# An antibody Fv against a cellobiose phosphotransferase component

The starting design is an antibody Fv whose heavy chain (HC) and light chain (LC) loops lie across the helices of its target, the cellobiose-specific phosphotransferase enzyme IIA component from Clostridia. All structures and outcomes here are computed predictions, not measurements.

Target: MDLERDILNLITYSGEATSLSIEAIEYARNGEFAKAEDCFKEADEKLIMAHKVQTSLMHREAAGESFSMSILLVHAQDHLMNSITTNTLAKEFVKVFSELESLKKKGEA

Starting design: VH: QITLKESGPTLVKPTQTLTLTCTFSGFSRSFRYAPVSWIRQPPGKALEWLALIIEDIVLGNNPSLKSRLTVTKDTSKNQVVLTMTNMDPVDTATYYCARFLSLGKFDYWGQGTLVTVSS VL: DIQMTQSPSSLSTSVGDRVTITCRASQGDSEGLAWYQQKPGKAPKLLIYEASTLQSGVASRFSGSGSGTDFTFTISSLQPEDVATYFCQQSFVLPFTFGQGTKLEIK

Co-folded model of the target and the binder:
């Protein structure tokens, strides 16, 4: 009953976070760091929600509930892991663009 | 700005196959990952969810209609296509495509297309 | 399948009045309820999701509350442009299901 909904939520929360993380890189590349930060705030919220779904599934399995292992469930897990990695790397890219912006200001002085 | 638009025939004879196309326009950071649904509304009746597709995978179908429905997605064309076989007059309805987002919401809907099934 | 039952089926009231519509799920555990407005010949418009969260761009006179199987939609002060049919939608489980609607009219 709830497993299809949980799979749907994992994929969509994760995908939204991935899209927001990539958008943050684009804003930072264009010097729009406030917008990049807003994207990360929203991405972090989506990842928190995805983590809650995943934690709930893990607790239910540990309590004895049996889940059918399906390609779709595995696909949802891949989305979650990829979104975490993408978010982490995106934050590092924004730091790099911030350093580049700082160096441009020093060069102009 | 995301918009959705349904296109396809407005009149179908009983037993024929209906094919409807939902075309997305506008850039959206969530298009690739957002599930898209087909939802219909018979005249004067409640909305009925038909199917949901995400990343070319149909995650859910209306169980009473499952054998008659096919949903495909072509991201290169920004299109989602519904095919519904063996149409019957009871399938007369306005057909909508809608974007599904997290937290259980359909936030963007197409304008709808009325499909009449009659001889 | 979860059946969504709305009350009342129709309602006629005056501009400025408070409007309350209820929705009951035949079973469920509370979190994925949305409310929509639909005007004749138009697509539904999302007003509220997660029972109580107002969709961006929606007027603050609209609100929702409830949990479990019982949910309430409120218009705090009815405006002429609010004439429409209103309905709930659950996303607790697939298949998603919709209430039959409440037709709202102005006297």
């Amino acid at each position: 009953m709830d497993l299809e909904r949980d799979i749907l939520n994992l994929i969509t929360y994760s995908g939204e976070a991935t899209s927001l993380s990539i958008e943050a890189i684009e804003y930072a590349r264009n010097g729009e760091f406030a917008k990049a930060e807003d994207c990360f705030k929203e991405a972090d919220e989506k990842l928190i929600m995805a983590h809650k779904v995943q934690t709930s599934l893990m607790h239910r399995e540990a309590a004895g509930e049996s889940f059918s292992m399906s390609i779709l469930l595995v696909h949802a897990q891949d989305h979650l892991m990829n979104s975490i990695t993408t978010n982490t790397l995106a934050k590092e890219f924004v730091k790099v663009f911030s350093e580049l912006e700082s160096l441009k200001k020093k060069g102009e002085a | 700005q995301i918009t959705l638009k349904e296109s396809g025939p407005t009149l179908v004879k009983p037993t024929q196959t209906l094919t409807l196309t939902c075309t997305f326009s506008g850039f959206s950071r969530s298009f690739r990952y957002a599930p898209v649904s087909w939802i219909r509304q018979p005249p004067g009746k409640a909305l009925e969810w038909l199917a949901l597709i995400i990343e070319d995978i149909v995650l859910g179908n209306n169980p009473s209609l499952k054998s008659r429905l096919t949903v495909t997605k072509d991201t290169s064309k920004n299109q989602v296509v519904l095919t519904m076989t063996n149409m019957d007059p009871v399938d007369t309805a306005t057909y909508y495509c809608a974007r599904f987002l997290s937290l259980g919401k359909f936030d963007y809907w197409g304008q709808g297309t009325l499909v009449t099934v009659s001889s | 399948d979860i059946q969504m039952t709305q009350s009342p089926s129709s309602l006629s009231t005056s501009v400025g009045d408070r409007v309350t519509i209820t929705c009951r799920a035949s079973q469920g555990d509370s979190e994925g309820l949305a409310w929509y407005q639909q005007k004749p010949g138009k697509a539904p418009k999302l007003l509220i999701y997660e029972a109580s969260t107002l969709q961006s761009g929606v007027a603050s006179r609209f609100s929702g509350s409830g949990s479990g199987t019982d949910f309430t939609f409120t218009i705090s002060s009815l405006q002429p442009e609010d004439v429409a049919t209103y309905f709930c939608q659950q996303s607790f489980v697939l298949p998603f299901t919709f209430g039959q609607g409440t037709k709202l009219e102005i006297k």

Numbering is sequential along each chain rather than by an antibody scheme. HC Ile54, Glu55, Ile57 and Leu59 cover target Leu8, Ile11, Leu72, His75 and His79, while HC Leu101 and Ser102 meet target Tyr13 and Glu16. The LC reaches target Glu4, Arg5 and Leu8. Each mutant is built on and compared with the incumbent, the best design so far.

## 1. LC Leu94

Q: Does isoleucine in place of LC Leu94 weaken predicted binding?

A: No, it strengthens it, and this mutant becomes the incumbent. Isoleucine keeps leucine's contact with target Glu4 and adds a backbone hydrogen bond to target Asp2, although LC Phe92 loses its bond to target Arg5. The different branching may reseat the loop.

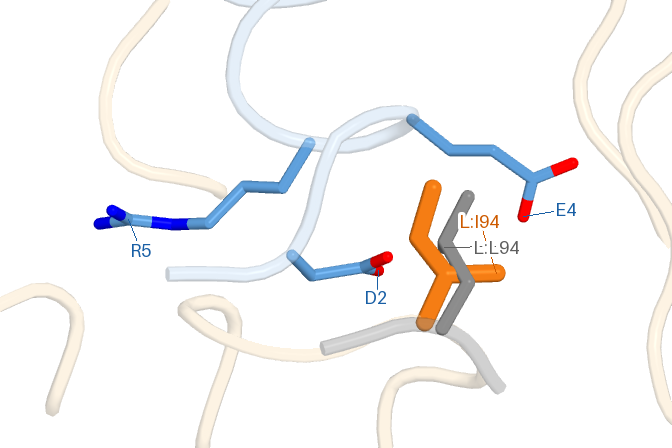
Isoleucine (orange) in place of LC Leu94 (gray), with target Asp2, Glu4 and Arg5 (blue). Only one of the repeated predictions is pictured each time, with dashes for its possible hydrogen bonds; the discussion ignores those that don't recur across predictions.

## 2. HC Ser30, HC Leu103 and LC Ser91

Q: Is binding predicted to improve with asparagine in place of HC Ser30, phenylalanine in place of HC Leu103 and tyrosine in place of LC Ser91?

A: No, it is predicted to worsen. In the incumbent, HC Ser30 grazes target Ser19, HC Leu103 engages target Asn9 and Tyr13, and LC Ser91 has a backbone hydrogen bond with target Arg5. The larger replacements may crowd the interface, but the mutant cannot be placed reliably.

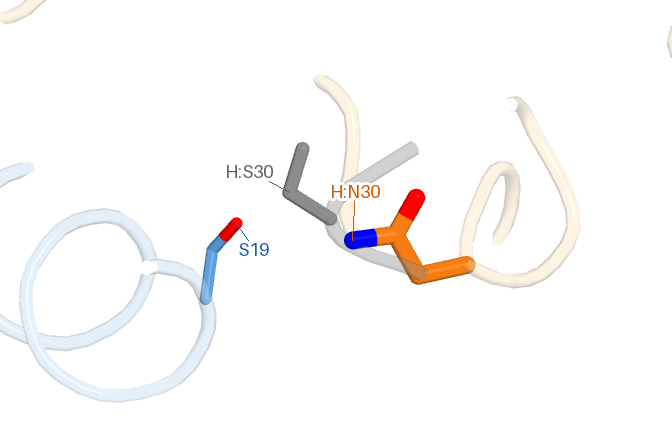
Asparagine in place of HC Ser30, overlaid on the earlier pose near target Ser19.

## 3. HC Leu52

Q: With tryptophan in place of HC Leu52, does the binder hold on as well?

A: No, its predicted hold is weaker. Leucine rests against target Leu8, a natural aliphatic pairing. The bulky indole may not fit there, though the mutant's pose is uncertain.

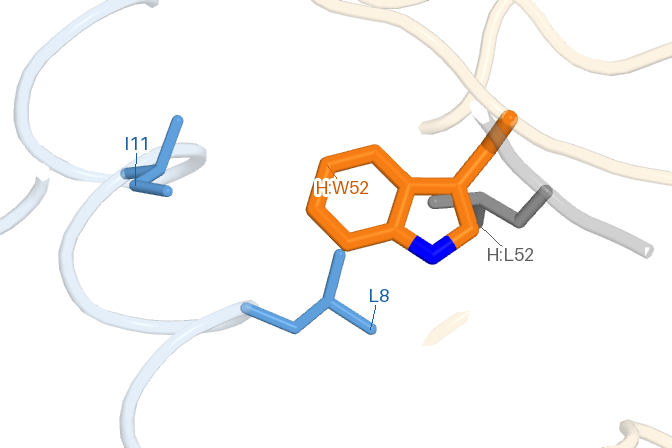
Tryptophan in place of HC Leu52, with target Leu8 and Ile11.

## 4. LC Ser91

Q: Suppose isoleucine stands in place of LC Ser91. Is the binder poorer?

A: Yes, it is predicted to be poorer. Serine has a backbone hydrogen bond with target Arg5, while isoleucine's contacts are unresolved. Together with the earlier tyrosine-bearing mutant, this suggests limited room here.

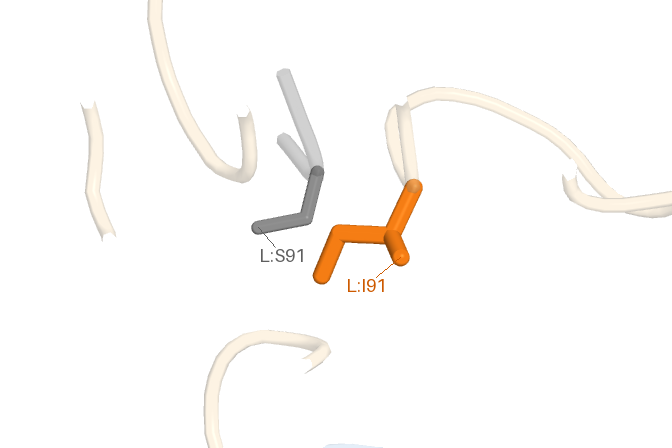
Isoleucine in place of LC Ser91.

## 5. LC Phe92

Q: Is affinity likely to rise or fall with proline in place of LC Phe92?

A: It is expected to fall. Phenylalanine only brushes target Asp2 and Arg5, so its contacts explain little. Proline may distort the loop backbone, but no dependable pose confirms this.

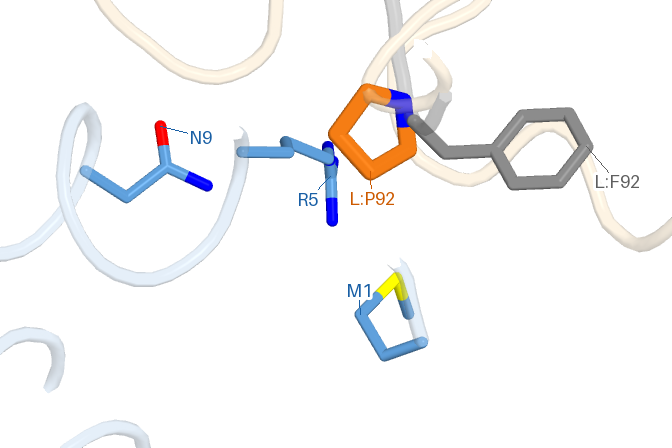
Proline in place of LC Phe92, overlaid on the earlier pose near target Met1, Arg5 and Asn9.

## 6. HC Arg29 and HC Tyr33

Q: Does binding weaken with leucine in place of HC Arg29 and asparagine in place of HC Tyr33?

A: Yes, predicted binding weakens. The arginine lies against target Ile22 and forms a salt bridge with target Glu26, while the tyrosine covers target Gly15. Losing either the charge or the ring could matter, and the mutant's placement is unclear.

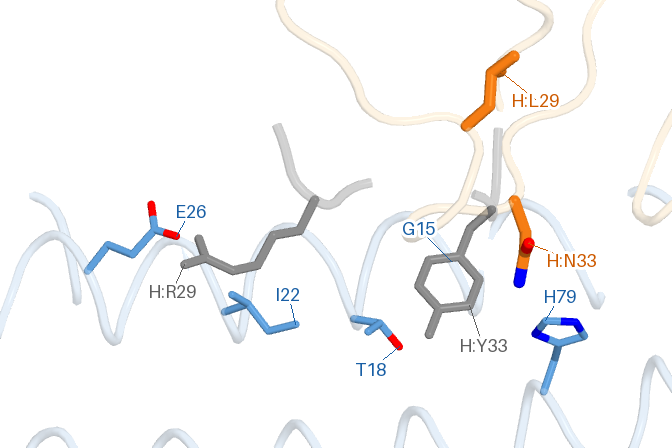
Leucine in place of HC Arg29 and asparagine in place of HC Tyr33, with target Gly15, Thr18, Ile22 and Glu26.

## 7. HC Leu101

Q: Is the mutant with alanine in place of HC Leu101 predicted to be the better binder?

A: Yes, it is predicted far better and becomes the incumbent. Both residues merely skim target Thr12 and Glu16. However, HC Ser102 gains a backbone hydrogen bond to target Thr12, and LC Glu50 a salt bridge with target Arg5, while some contacts elsewhere lapse. Removing bulk may let neighbors settle closer.

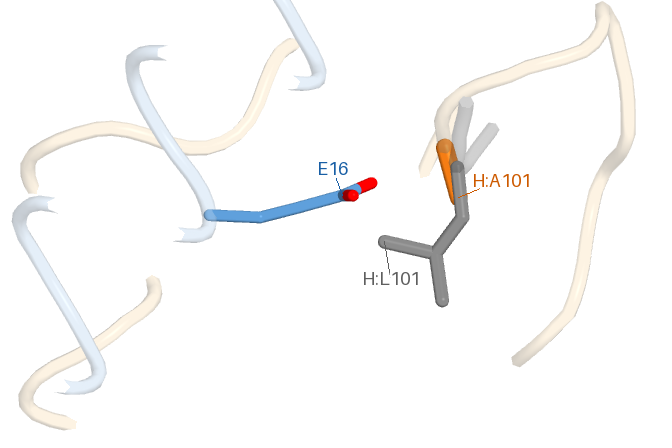
Alanine in place of HC Leu101, with target Glu16.

## 8. HC Ile57

Q: With leucine in place of HC Ile57, does the binder hold on as before?

A: Yes, about as well in the prediction, so the incumbent stays. Isoleucine touches target Leu72 and His75, and leucine keeps only the latter. These similarly hydrophobic side chains seem interchangeable in this setting.

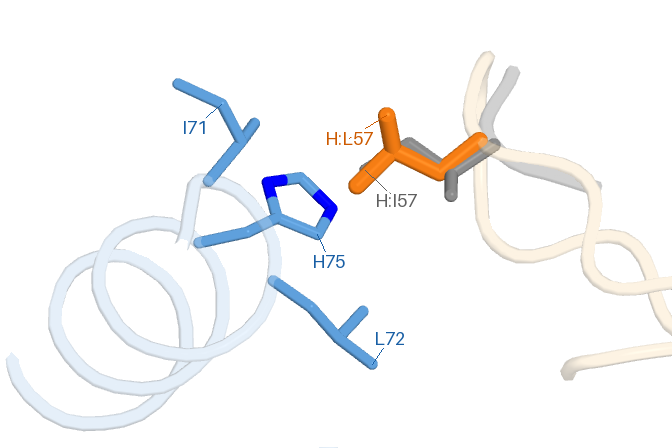
Leucine in place of HC Ile57, with target Ile71, Leu72 and His75.

## 9. LC Ile94

Q: Suppose asparagine stands in place of LC Ile94. Does binding suffer?

A: Yes, modelled binding is poorer. Asparagine still hydrogen-bonds to target Glu4 but loses isoleucine's contact with target Leu8, and neighboring contacts rearrange. A polar amide probably suits that hydrophobic spot less well.

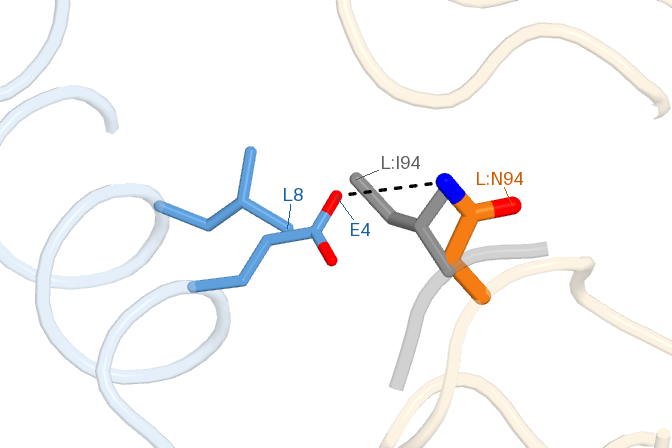
Asparagine in place of LC Ile94, with target Glu4 and Leu8.

## 10. HC Ser102, HC Leu103 and LC Phe92

Q: Is affinity likely to rise or fall with tyrosine in place of HC Ser102, arginine in place of HC Leu103 and aspartate in place of LC Phe92?

A: It is predicted to fall sharply. The incumbent's serine hydrogen-bonds to target Thr12 and Glu16, its leucine leans on target Tyr13, and its phenylalanine makes little contact. Disrupting the serine's bonds is a plausible cause, but the mutations come together and yield no trustworthy pose.

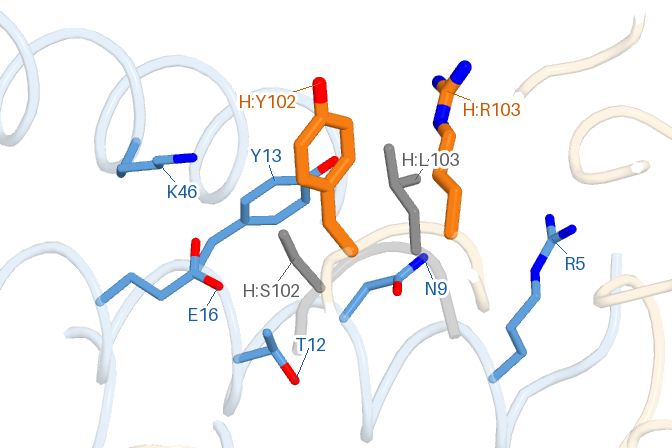
Tyrosine in place of HC Ser102 and arginine in place of HC Leu103, with target Asn9, Thr12, Tyr13 and Glu16.

## 11. HC Leu103 and LC Phe92

Q: Does binding weaken with glycine in place of HC Leu103 and tyrosine in place of LC Phe92?

A: No, predicted binding is comparable, and the incumbent stays. Glycine gives up a backbone hydrogen bond to target Asn9 and most contact with target Tyr13. Tyrosine settles against target Arg5, previously only grazed, and gains a backbone hydrogen bond there. Gains and losses may cancel.

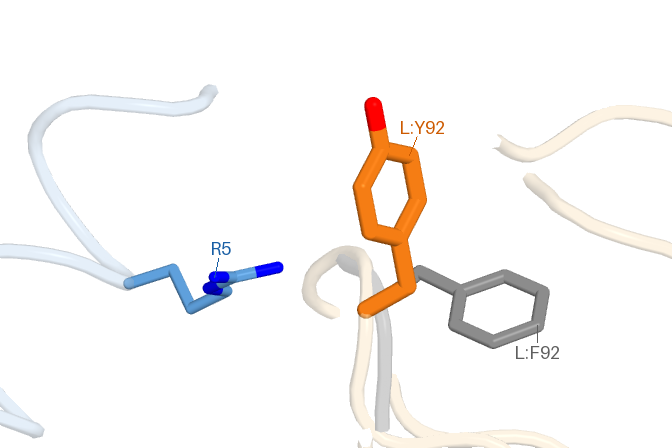
Tyrosine in place of LC Phe92 near target Arg5, with the old binder overlaid on the new pose.

## 12. HC Ser102

Q: Is threonine in place of HC Ser102 predicted to make a better binder?

A: No, the prediction is far worse. Threonine still touches target Thr12 and Tyr13 but loses serine's hydrogen bonds to target Thr12 and Glu16. Neighboring HC Leu103 also loses its contacts, suggesting that even an extra methyl group displaces the loop.

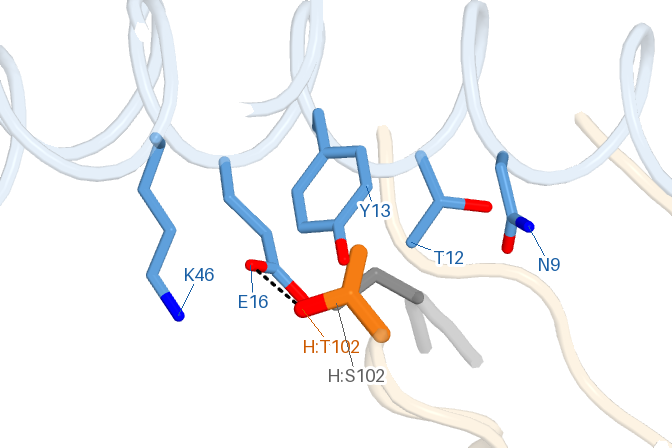
Threonine in place of HC Ser102, with target Thr12, Tyr13 and Glu16.

## 13. HC Phe27

Q: With asparagine in place of HC Phe27, does the binder keep its hold?

A: Yes, its computed hold is about the same, so the incumbent stays. Phenylalanine scarcely reaches target Glu26, whereas asparagine hydrogen-bonds to target Glu23, and HC Arg29 gains contacts with target Ser19 and Ile22. The contacts do not explain why no benefit follows.

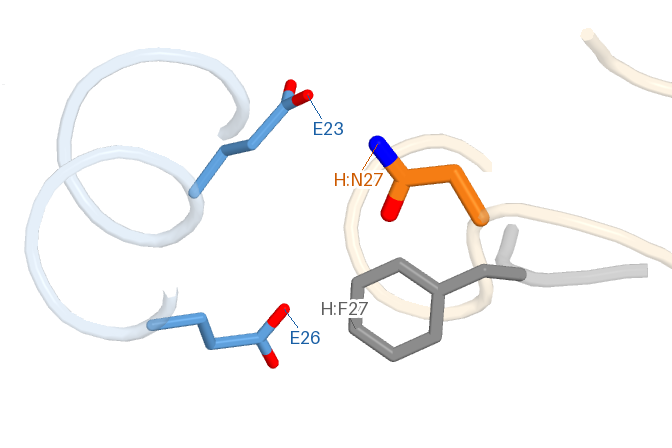
Asparagine in place of HC Phe27, with target Glu23 and Glu26.

## 14. HC Ile54, LC Val93 and LC Ile94

Q: Suppose the binder has histidine in place of HC Ile54, serine in place of LC Val93 and leucine in place of LC Ile94. Is it poorer?

A: No, it is predicted better, and all three mutations carry forward. Histidine keeps the contact with target Ile11 and adds target His79, perhaps through its broader ring. LC position 93 stays peripheral, while the restored leucine leans on target Glu4 instead of Leu8. No single mutation can take the credit.

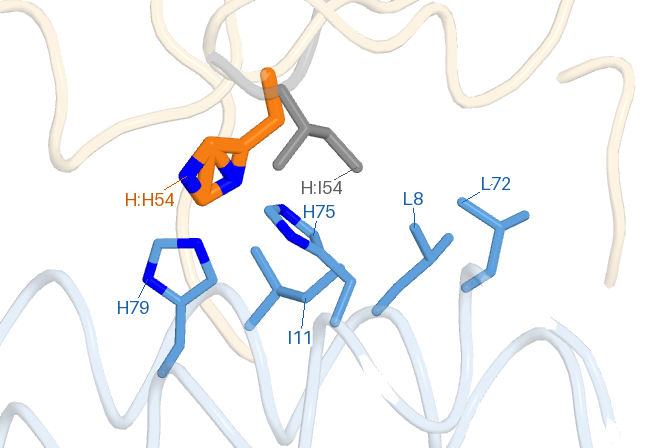
Histidine in place of HC Ile54, with target Ile11, His75 and His79.

## 15. HC Ile57 and HC Leu103

Q: Is affinity likely to rise or fall with leucine in place of HC Ile57 and glycine in place of HC Leu103?

A: It is expected to rise, and both mutations are kept. Where isoleucine touches only target His75, leucine also reaches hydrophobic target Ile71 and Leu72. Glycine lets go of target Asn9 and Tyr13, while HC Ser102 gains a hydrogen bond to target Lys46. Each mutation appears earlier in a neutral mutant, so the benefit may depend on their pairing or the changed background.

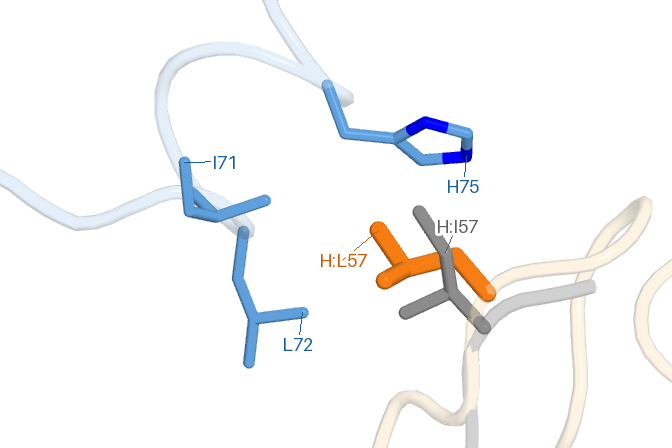
Leucine in place of HC Ile57, with target Ile71, Leu72 and His75.

## What this target wants

Mutant 15 is the overall best, predicted to bind far better than the start, with a confidently modelled interface. It differs from the start by HC His54, Leu57, Ala101 and Gly103, and LC Ser93.

Final design: VH: QITLKESGPTLVKPTQTLTLTCTFSGFSRSFRYAPVSWIRQPPGKALEWLALIHEDLVLGNNPSLKSRLTVTKDTSKNQVVLTMTNMDPVDTATYYCARFASGGKFDYWGQGTLVTVSS VL: DIQMTQSPSSLSTSVGDRVTITCRASQGDSEGLAWYQQKPGKAPKLLIYEASTLQSGVASRFSGSGSGTDFTFTISSLQPEDVATYFCQQSFSLPFTFGQGTKLEIK

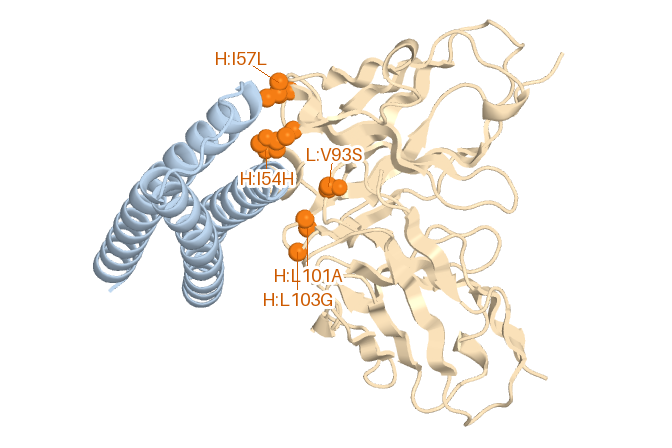
The final complex, with the target pale blue, the binder pale orange and side chains that differ from the start as orange spheres.

The predictions favor serine at HC 102, hydrogen-bonded to target Glu16 and Lys46, beside a small alanine at HC 101. They favor hydrophobic side chains around target Leu8 and Ile11, supplied by HC Leu59, LC Phe96 and leucine or isoleucine at LC 94. In the best combination, HC His54, Glu55 and Leu57 cover the target helix from Ile71 to His79. HC Arg29 offers a positive charge to target Glu26, and HC Tyr33 lays a ring over target Gly15.

The predictions disfavor extra bulk at HC 52, HC 102 and LC 91, proline at LC 92, asparagine at LC 94, and replacing HC Arg29 and Tyr33 together.